# Mutating a nanobody against a bacterial lipo-like protein

The nanobody covers a patch of strands and loops on a bacterial lipo-like protein, extending to the end of the target chain. This surface mixes hydrophobic side chains with charged groups and exposed backbone. All structures here are computed predictions, and every outcome is an assessment of the modelled interface rather than a measurement.

Target sequence: MIRTTIAIALAASVSACAASPESKPKPTSPAVAEVTGTLIWRERILLPPSKVTIQLLDVSLMDAPSKVIAEQVVEGVRSPPVAFKLAFDPKKIEPHARYTVSARVETDGQLRFITDTHNPVITNGVKNLEIVAVGVQR

Starting nanobody: EVQLVESGGGLVQAGGSLRLSCAASGSTLSSSLNRWYRQAPGKQRELVASILNSGSTYYVDSVKGRFTISRDNAENTLYLQMNSLKPEDTAVYYCWDLREGDGFNFYWGQGTQVTVSS

Here is the predicted structure of the unmutated complex.
């Protein structure tokens, strides 16, 4: 008989083993795409609270001003790394255009660090990268 | 349209001098930051000198005391005076301008060859 055997004892133990939810975010299809990454500089210095500006630029025209596609400003920065996320409309990307990420660091309105080379993205297949700023006085 | 044009390069014997110029056409040089870089054959491009809008300057150690960066705002021209030239100064020299417009970016010149013979 057997009814006693209470498969029940089994039931009691099971409830507690609920898996921790390794929740996957439900995939969301945003209307926008993103370039993500980190900005660093190699100087070992703690800055006063500084402003970091990171821009996604269209630099396709060699002899004309660049066009800002996206921008992120981070205030109160004292040291790297600085994470960034630049959102853009993928429908507005021209397949042969040149896109780059640039950054600058300013303390009290004074330029301290810049990216002094291009960091190509999007049309070269790069959507996550580390960019390096260099000191303007060194 | 803005273009940077370097001039003043050439062949010179060791110990000699050259003065490089960089002019912007179609606009003025930015007052924020200007630089000279150089690239020797088979080597990476390296910073040589910088000048800020304050007039403050920076030089790589290998050229300190021999090279002088300057800017003439009335002539819209960046200069590099190179004295006591050595064979290791042989490179293509590039001017660089931090351009501020719709976004912040920078512009390279096309380069001018400097060759220092022994």
């Amino acid at each position: 008989m057997i009814r006693t055997t209470i498969a029940i004892a089994l039931a009691a133990s099971v409830s507690a083993c609920a898996a921790s939810p390794e929740s996957k975010p439900k995939p969301t299809s945003p209307a926008v795409a993103e370039v993500t990454g980190t900005l660093i500089w190699r100087e070992r210095i703690l800055l006063p609270p500084s402003k970091v500006t990171i821009q996604l630029l269209d630099v396709s025209l060699m002899d004309a001003p660049s066009k800002v596609i996206a921008e992120q400003v981070v205030e109160g920065v004292r040291s790297p790394p600085v994470a960034f996320k630049l959102a853009f409309d993928p429908k507005k990307i021209e397949p042969h255009a040149r896109y780059t990420v640039s950054a600058r660091v300013e303390t009290d309105g004074q330029l301290r660090f810049i990216t002094d080379t291009h960091n190509p993205v999007i049309t070269n297949g790069v959507k996550n990268l580390e960019i390096v700023a260099v000191g303007v006085q060194r | 349209e803005v273009q940077l044009v370097e001039s003043g390069g050439g062949l010179v014997q060791a110990g000699g001098s050259l003065r490089l110029s960089c002019a912007a056409s179609g606009s003025t040089l930015s007052s924020s930051l200007n630089r000279w870089y150089r690239q020797a054959p088979g080597k990476q491009r390296e910073l040589v000198a910088s000048i800020l809008n304050s007039g403050s300057t920076y030089y790589v150690d290998s050229v300190k005391g021999r090279f002088t960066i300057s800017r003439d705002n009335a002539e819209n021209t960046l200069y590099l005076q190179m004295n006591s030239l050595k064979p290791e100064d042989t490179a293509v020299y590039y001017c660089w301008d931090l351009r501020e417009g719709d976004g912040f970016n920078f512009y390279w010149g096309q380069g001018t060859q400097v060759t220092v013979s022994s």

Numbering runs sequentially along each chain, without an antibody scheme. Mutations are always in the nanobody, and each step is compared with the parent sequence, the best design up to that point.

## Step 1: L33F+W96F+D102E+Y107F

With L33F+W96F+D102E+Y107F, the modelled interface deteriorates sharply. In the parent, Leu33 rests against target Val136, Trp96 against target Ile114 and Asp116, and Tyr107 against target Met62, while Asp102 hydrogen-bonds to the target backbone at Val68. The variant cannot be placed reliably, so its contacts are unknown and no single mutation can be blamed.

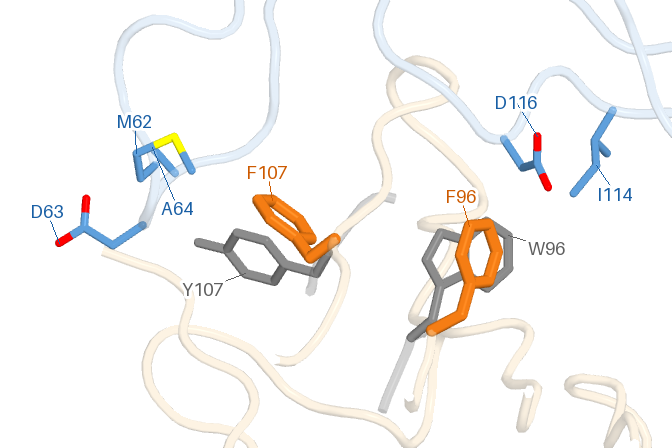
Y107F and W96F near target Met62, Ile114 and Asp116, with old side chains gray, new ones orange and target residues blue. Here and below, any dashes link polar atoms that lie close in one sampled model; the text counts only contacts that most of the models share.

## Step 2: Y58W+D102P+G103A+F104W

Y58W+D102P+G103A+F104W improves the modelled interface and is carried forward. In CDR2, Trp58 keeps the tyrosine's contact with target Arg138 and adds a hydrogen bond to its backbone. In CDR3, Pro102 trades the bond to target Val68 for a backbone bond with target Gln55, and Ala103 settles against target Ser66. Trp104 retains its backbone bond to Gln55 and lies against target Arg104 and Leu111.

Proline and alanine are less flexible than the residues they replace and may steady the loop, though the gain belongs to the whole set. It comes despite the loss of nanobody Glu100's salt bridge to target Arg104.

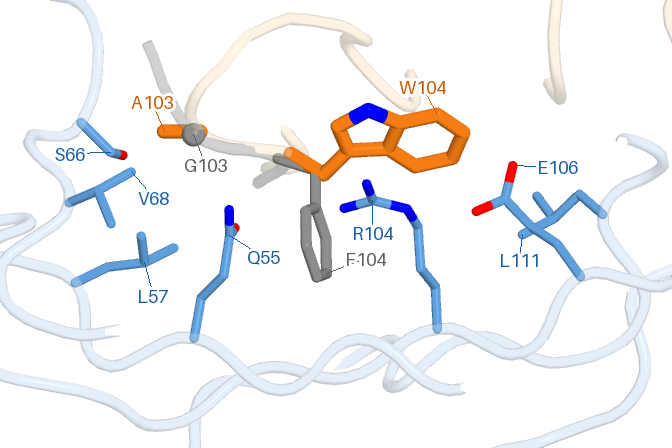
F104W and G103A beside target Gln55, Ser66, Arg104 and Leu111.

## Step 3: L52I+L98F+P102T+F106L

A large deterioration of the modelled interface follows L52I+L98F+P102T+F106L. The parent's Leu52 touches target Val136 and Gln137, Leu98 meets target Ile114, Pro102 bonds to target Gln55, and Phe106 covers target Asp116, Thr117 and His118. No dependable binding arrangement emerges to show which change matters.

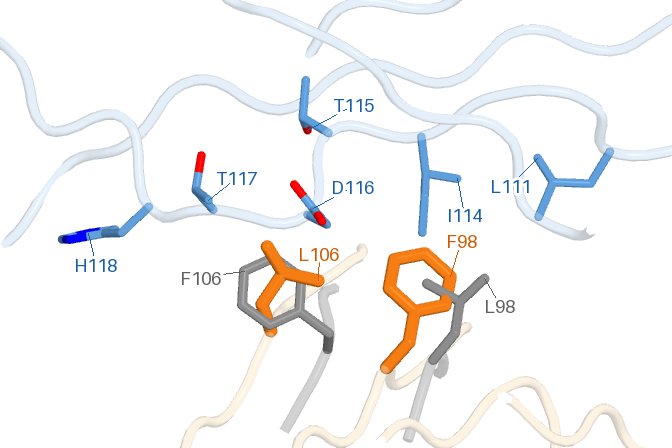
F106L and L98F near target Ile114, Asp116, Thr117 and His118.

## Step 4: W58Y+F106H

Under W58Y+F106H, the modelled interface deteriorates. Tyr58 only grazes target Arg138, losing the tryptophan's close contact and hydrogen bond. His106 covers the same target loop as phenylalanine and adds a bond to the Asp116 backbone. Weaker contact at 58 could explain the result, as could a more polar ring at 106.

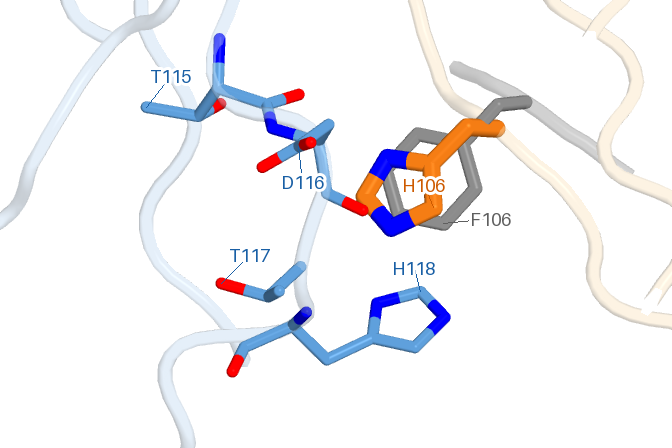
F106H against target Asp116, Thr117 and His118.

## Step 5: S32V+S56G

The modelled interface improves with S32V+S56G, which becomes the parent sequence. Val32 brushes target Leu111, where serine had no steady contact, and Gly56 stays as marginal to target Gln137 as serine was. Nanobody Glu1 also gains contact with target Ala64. These small shifts do not clearly explain the gain.

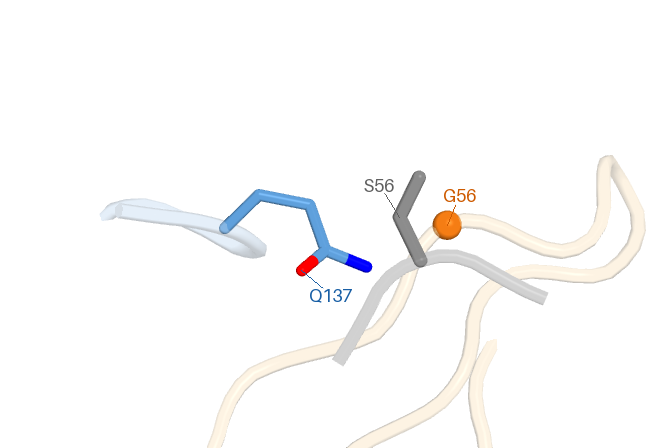
S56G next to target Gln137.

## Step 6: A103V

A103V alone makes the modelled interface deteriorate greatly. Valine reaches beyond alanine's partner, target Ser66, to target Leu57 and Val68, yet nanobody Pro102 and Trp104 both lose their backbone bonds to target Gln55. The branched side chain probably pushes the loop out of position, costing more than the added hydrophobic contact returns.

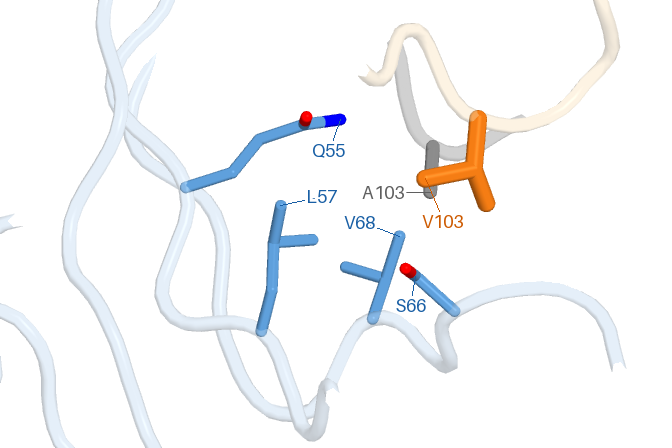
A103V among target Gln55, Leu57, Ser66 and Val68.

## Step 7: R35A+S50T+L52D+T57I

After R35A+S50T+L52D+T57I, the modelled interface deteriorates markedly. Alanine cannot maintain Arg35's salt bridge to target Asp116. Asp52 hydrogen-bonds to target Gln137 but gives up leucine's contact with target Val136, while Thr50 and Ile57 find no steady partners. Nanobody Trp104 also loses its bond to target Gln55. The missing charge pair and hydrophobic contact are plausible causes, though neither is isolated.

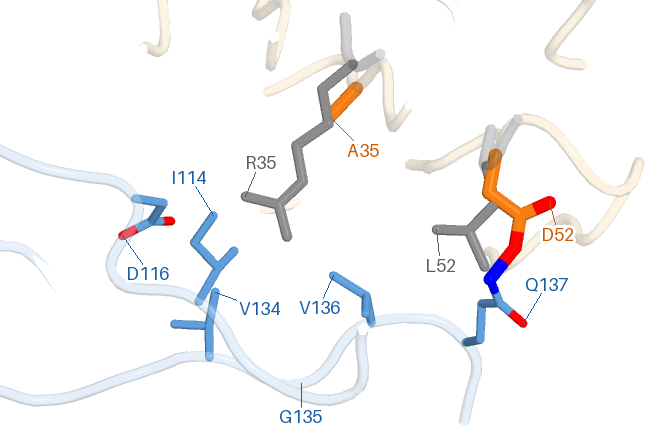
R35A and L52D near target Asp116, Val136 and Gln137.

## Step 8: N105H

N105H causes the modelled interface to deteriorate. Asn105 hydrogen-bonds to target Ser66, whereas histidine touches Ser66 and target Val59 without forming that bond. The compact amide seems better shaped for this serine than the bulkier ring.

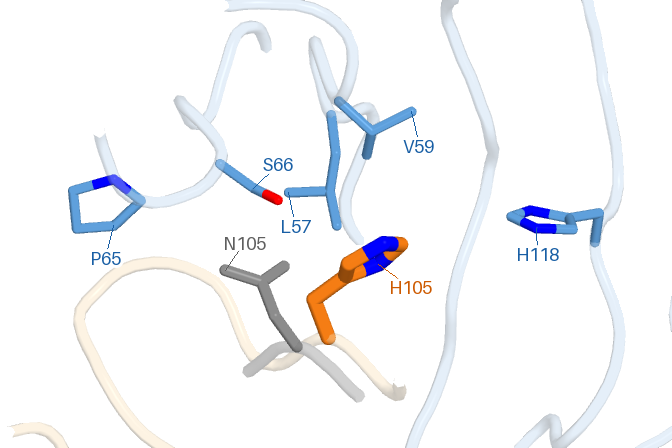
N105H beside target Val59 and Ser66.

## Step 9: L98F

With L98F, the modelled interface improves, and the mutation joins the parent sequence. Leucine lay against target Ile114, while phenylalanine spans both Ile114 and Leu111, and nanobody Trp96 regains contact with Ile114. The larger ring likely covers this hydrophobic patch more fully, outweighing the loss of nanobody Tyr37's hydrogen bond to target Asp116. L98F was also part of step 3, showing how a group can mask a useful mutation.

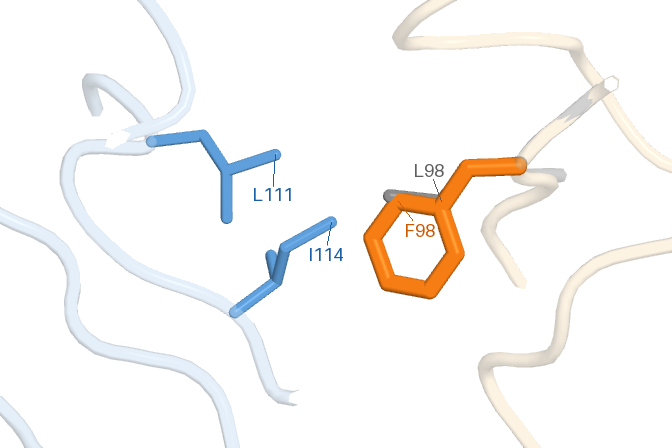
L98F against target Leu111 and Ile114.

## Step 10: G56A+F98L+W104F+Y107P

The modelled interface deteriorates steeply with G56A+F98L+W104F+Y107P. Leu98 now only skims target Leu111 and Ile114, although Phe104 touches more of the target than tryptophan did and adds a backbone bond to target Ser102. Ala56 remains peripheral, and Pro107 loses tyrosine's faint contact with target Ser66. Undoing step 9 probably contributes, and proline may distort the loop.

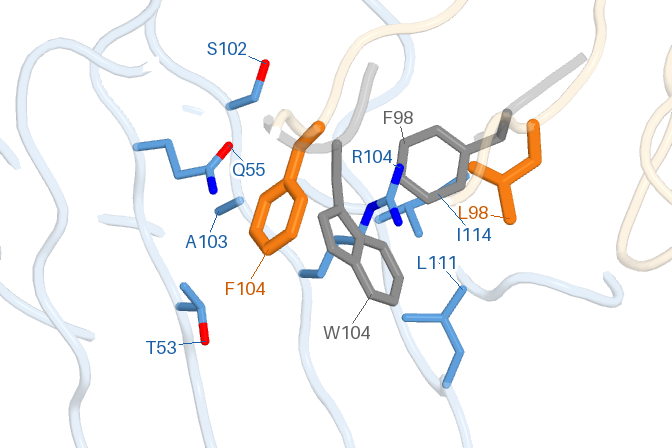
W104F and F98L near target Gln55, Arg104, Leu111 and Ile114.

## Step 11: L33Y+T57I+F106I+Y107E

L33Y+T57I+F106I+Y107E brings a severe deterioration of the modelled interface. The parent's Thr57 and Tyr107 hardly reach the target, but Leu33 sits against target Val136 and Phe106 against the Asp116–His118 loop. That makes 33 and 106 the likelier culprits, although the prediction is too uncertain to reveal new contacts.

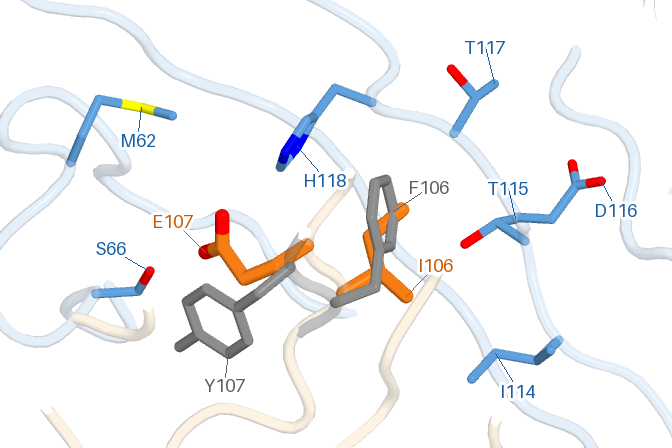
F106I and Y107E near target Ser66, Asp116, Thr117 and His118.

## Step 12: F106P

On its own, F106P makes the modelled interface deteriorate drastically, leaving no credible placement for the nanobody. Proline removes the flat ring that covered target Asp116, Thr117 and His118, and it also constrains the backbone. Either effect could be responsible.

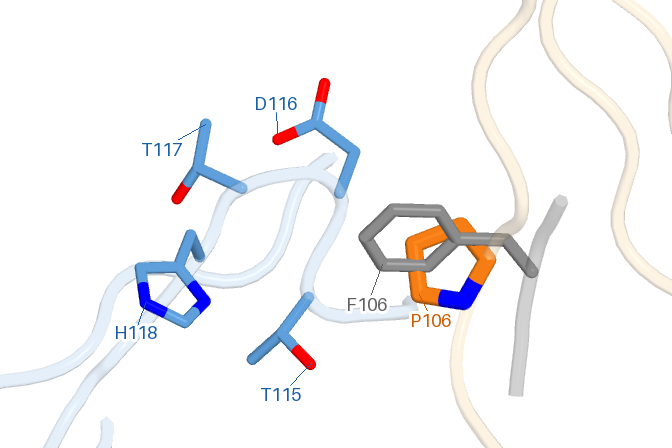
F106P at target Asp116, Thr117 and His118.

## Step 13: L33H+W96M

For L33H+W96M, the modelled interface deteriorates heavily, and the complex cannot be predicted with confidence. Histidine replaces the leucine beside target Val136 with a polar ring, while flexible methionine replaces the broad indole over target Ile114 and Asp116. Both could weaken hydrophobic packing.

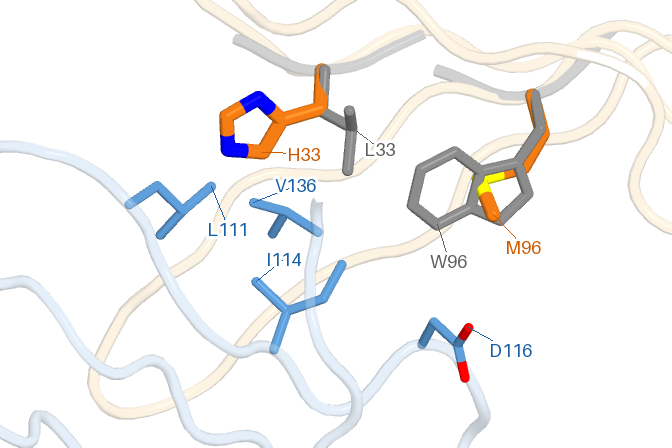
L33H and W96M near target Ile114, Asp116 and Val136, with the variant laid onto the earlier design's pose.

## Step 14: F98L+F106Y

Combining F98L+F106Y, the modelled interface deteriorates substantially. Leu98 keeps target Ile114 but lets go of Leu111. Tyr106 preserves the ring's contacts and adds hydrogen bonds to the target backbone at Thr117 and His118. These do not make up for the loss, and since the drop exceeds the gain in step 9, the hydroxyl may carry a cost of its own.

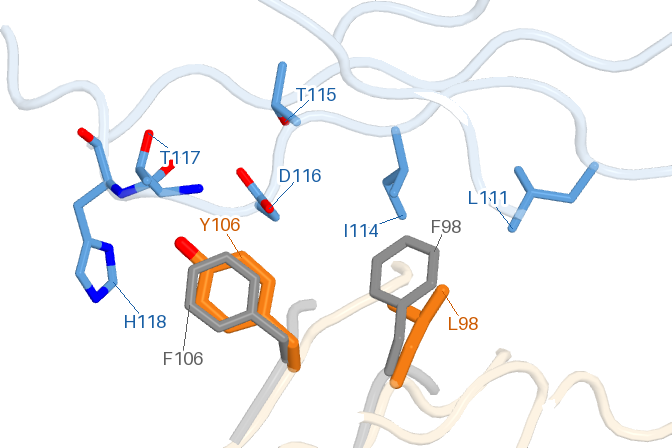
F106Y and F98L near target Leu111, Ile114, Thr117 and His118.

## Step 15: S50V+L52D

S50V+L52D leads the modelled interface to deteriorate strongly. Val50 stays as peripheral as serine. Asp52 again exchanges leucine's contact with target Val136 for a hydrogen bond to target Gln137, and nanobody Trp58 loses its bond to the target Arg138 backbone. As in step 7, a charge probably suits this spot poorly, though L52D is never tested alone.

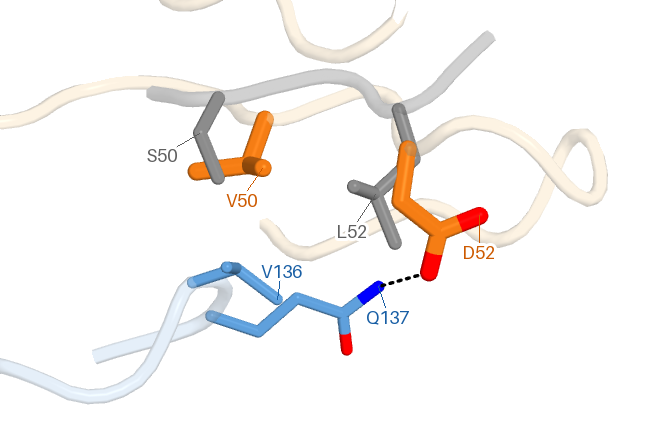
L52D and S50V beside target Val136 and Gln137.

## What this target wants from a binder

The best design is the parent from step 9, carrying S32V+S56G+Y58W+L98F+D102P+G103A+F104W. Its interface is confidently predicted and greatly improved over the start.

Final nanobody: EVQLVESGGGLVQAGGSLRLSCAASGSTLSSVLNRWYRQAPGKQRELVASILNSGGTWYVDSVKGRFTISRDNAENTLYLQMNSLKPEDTAVYYCWDFREGPAWNFYWGQGTQVTVSS

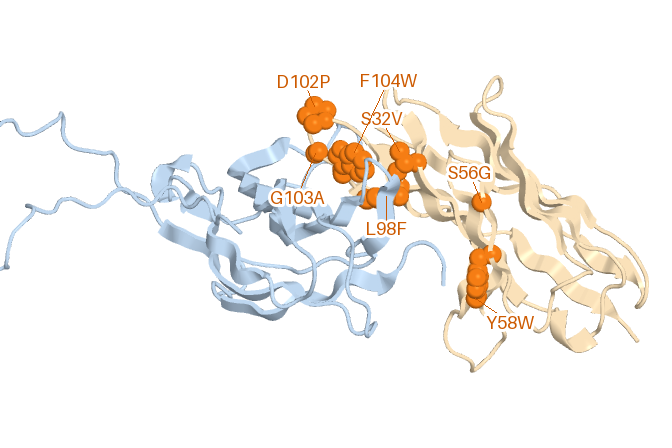
The final complex, with the target pale blue, the nanobody pale orange and side chains that differ from the start as orange spheres.

The predictions favor aromatic cover from CDR3: Trp96 and Phe98 over the target's Leu111–Ile114 patch, and Phe106 along its Asp116–His118 loop. They also favor a small residue at 103, which leaves Pro102 and Trp104 free to bond through their backbones to target Gln55, and asparagine at 105 for target Ser66.

With evidence only from grouped mutations, they favor keeping Arg35 paired with target Asp116, leucines at 33 and 52 against target Val136, and Trp58 against target Arg138. They disfavor valine at 103, histidine at 105 and proline at 106, and probably aspartate at 52. On this surface, an added hydrogen bond or contact seems a poor trade when it disturbs existing packing or backbone pairing.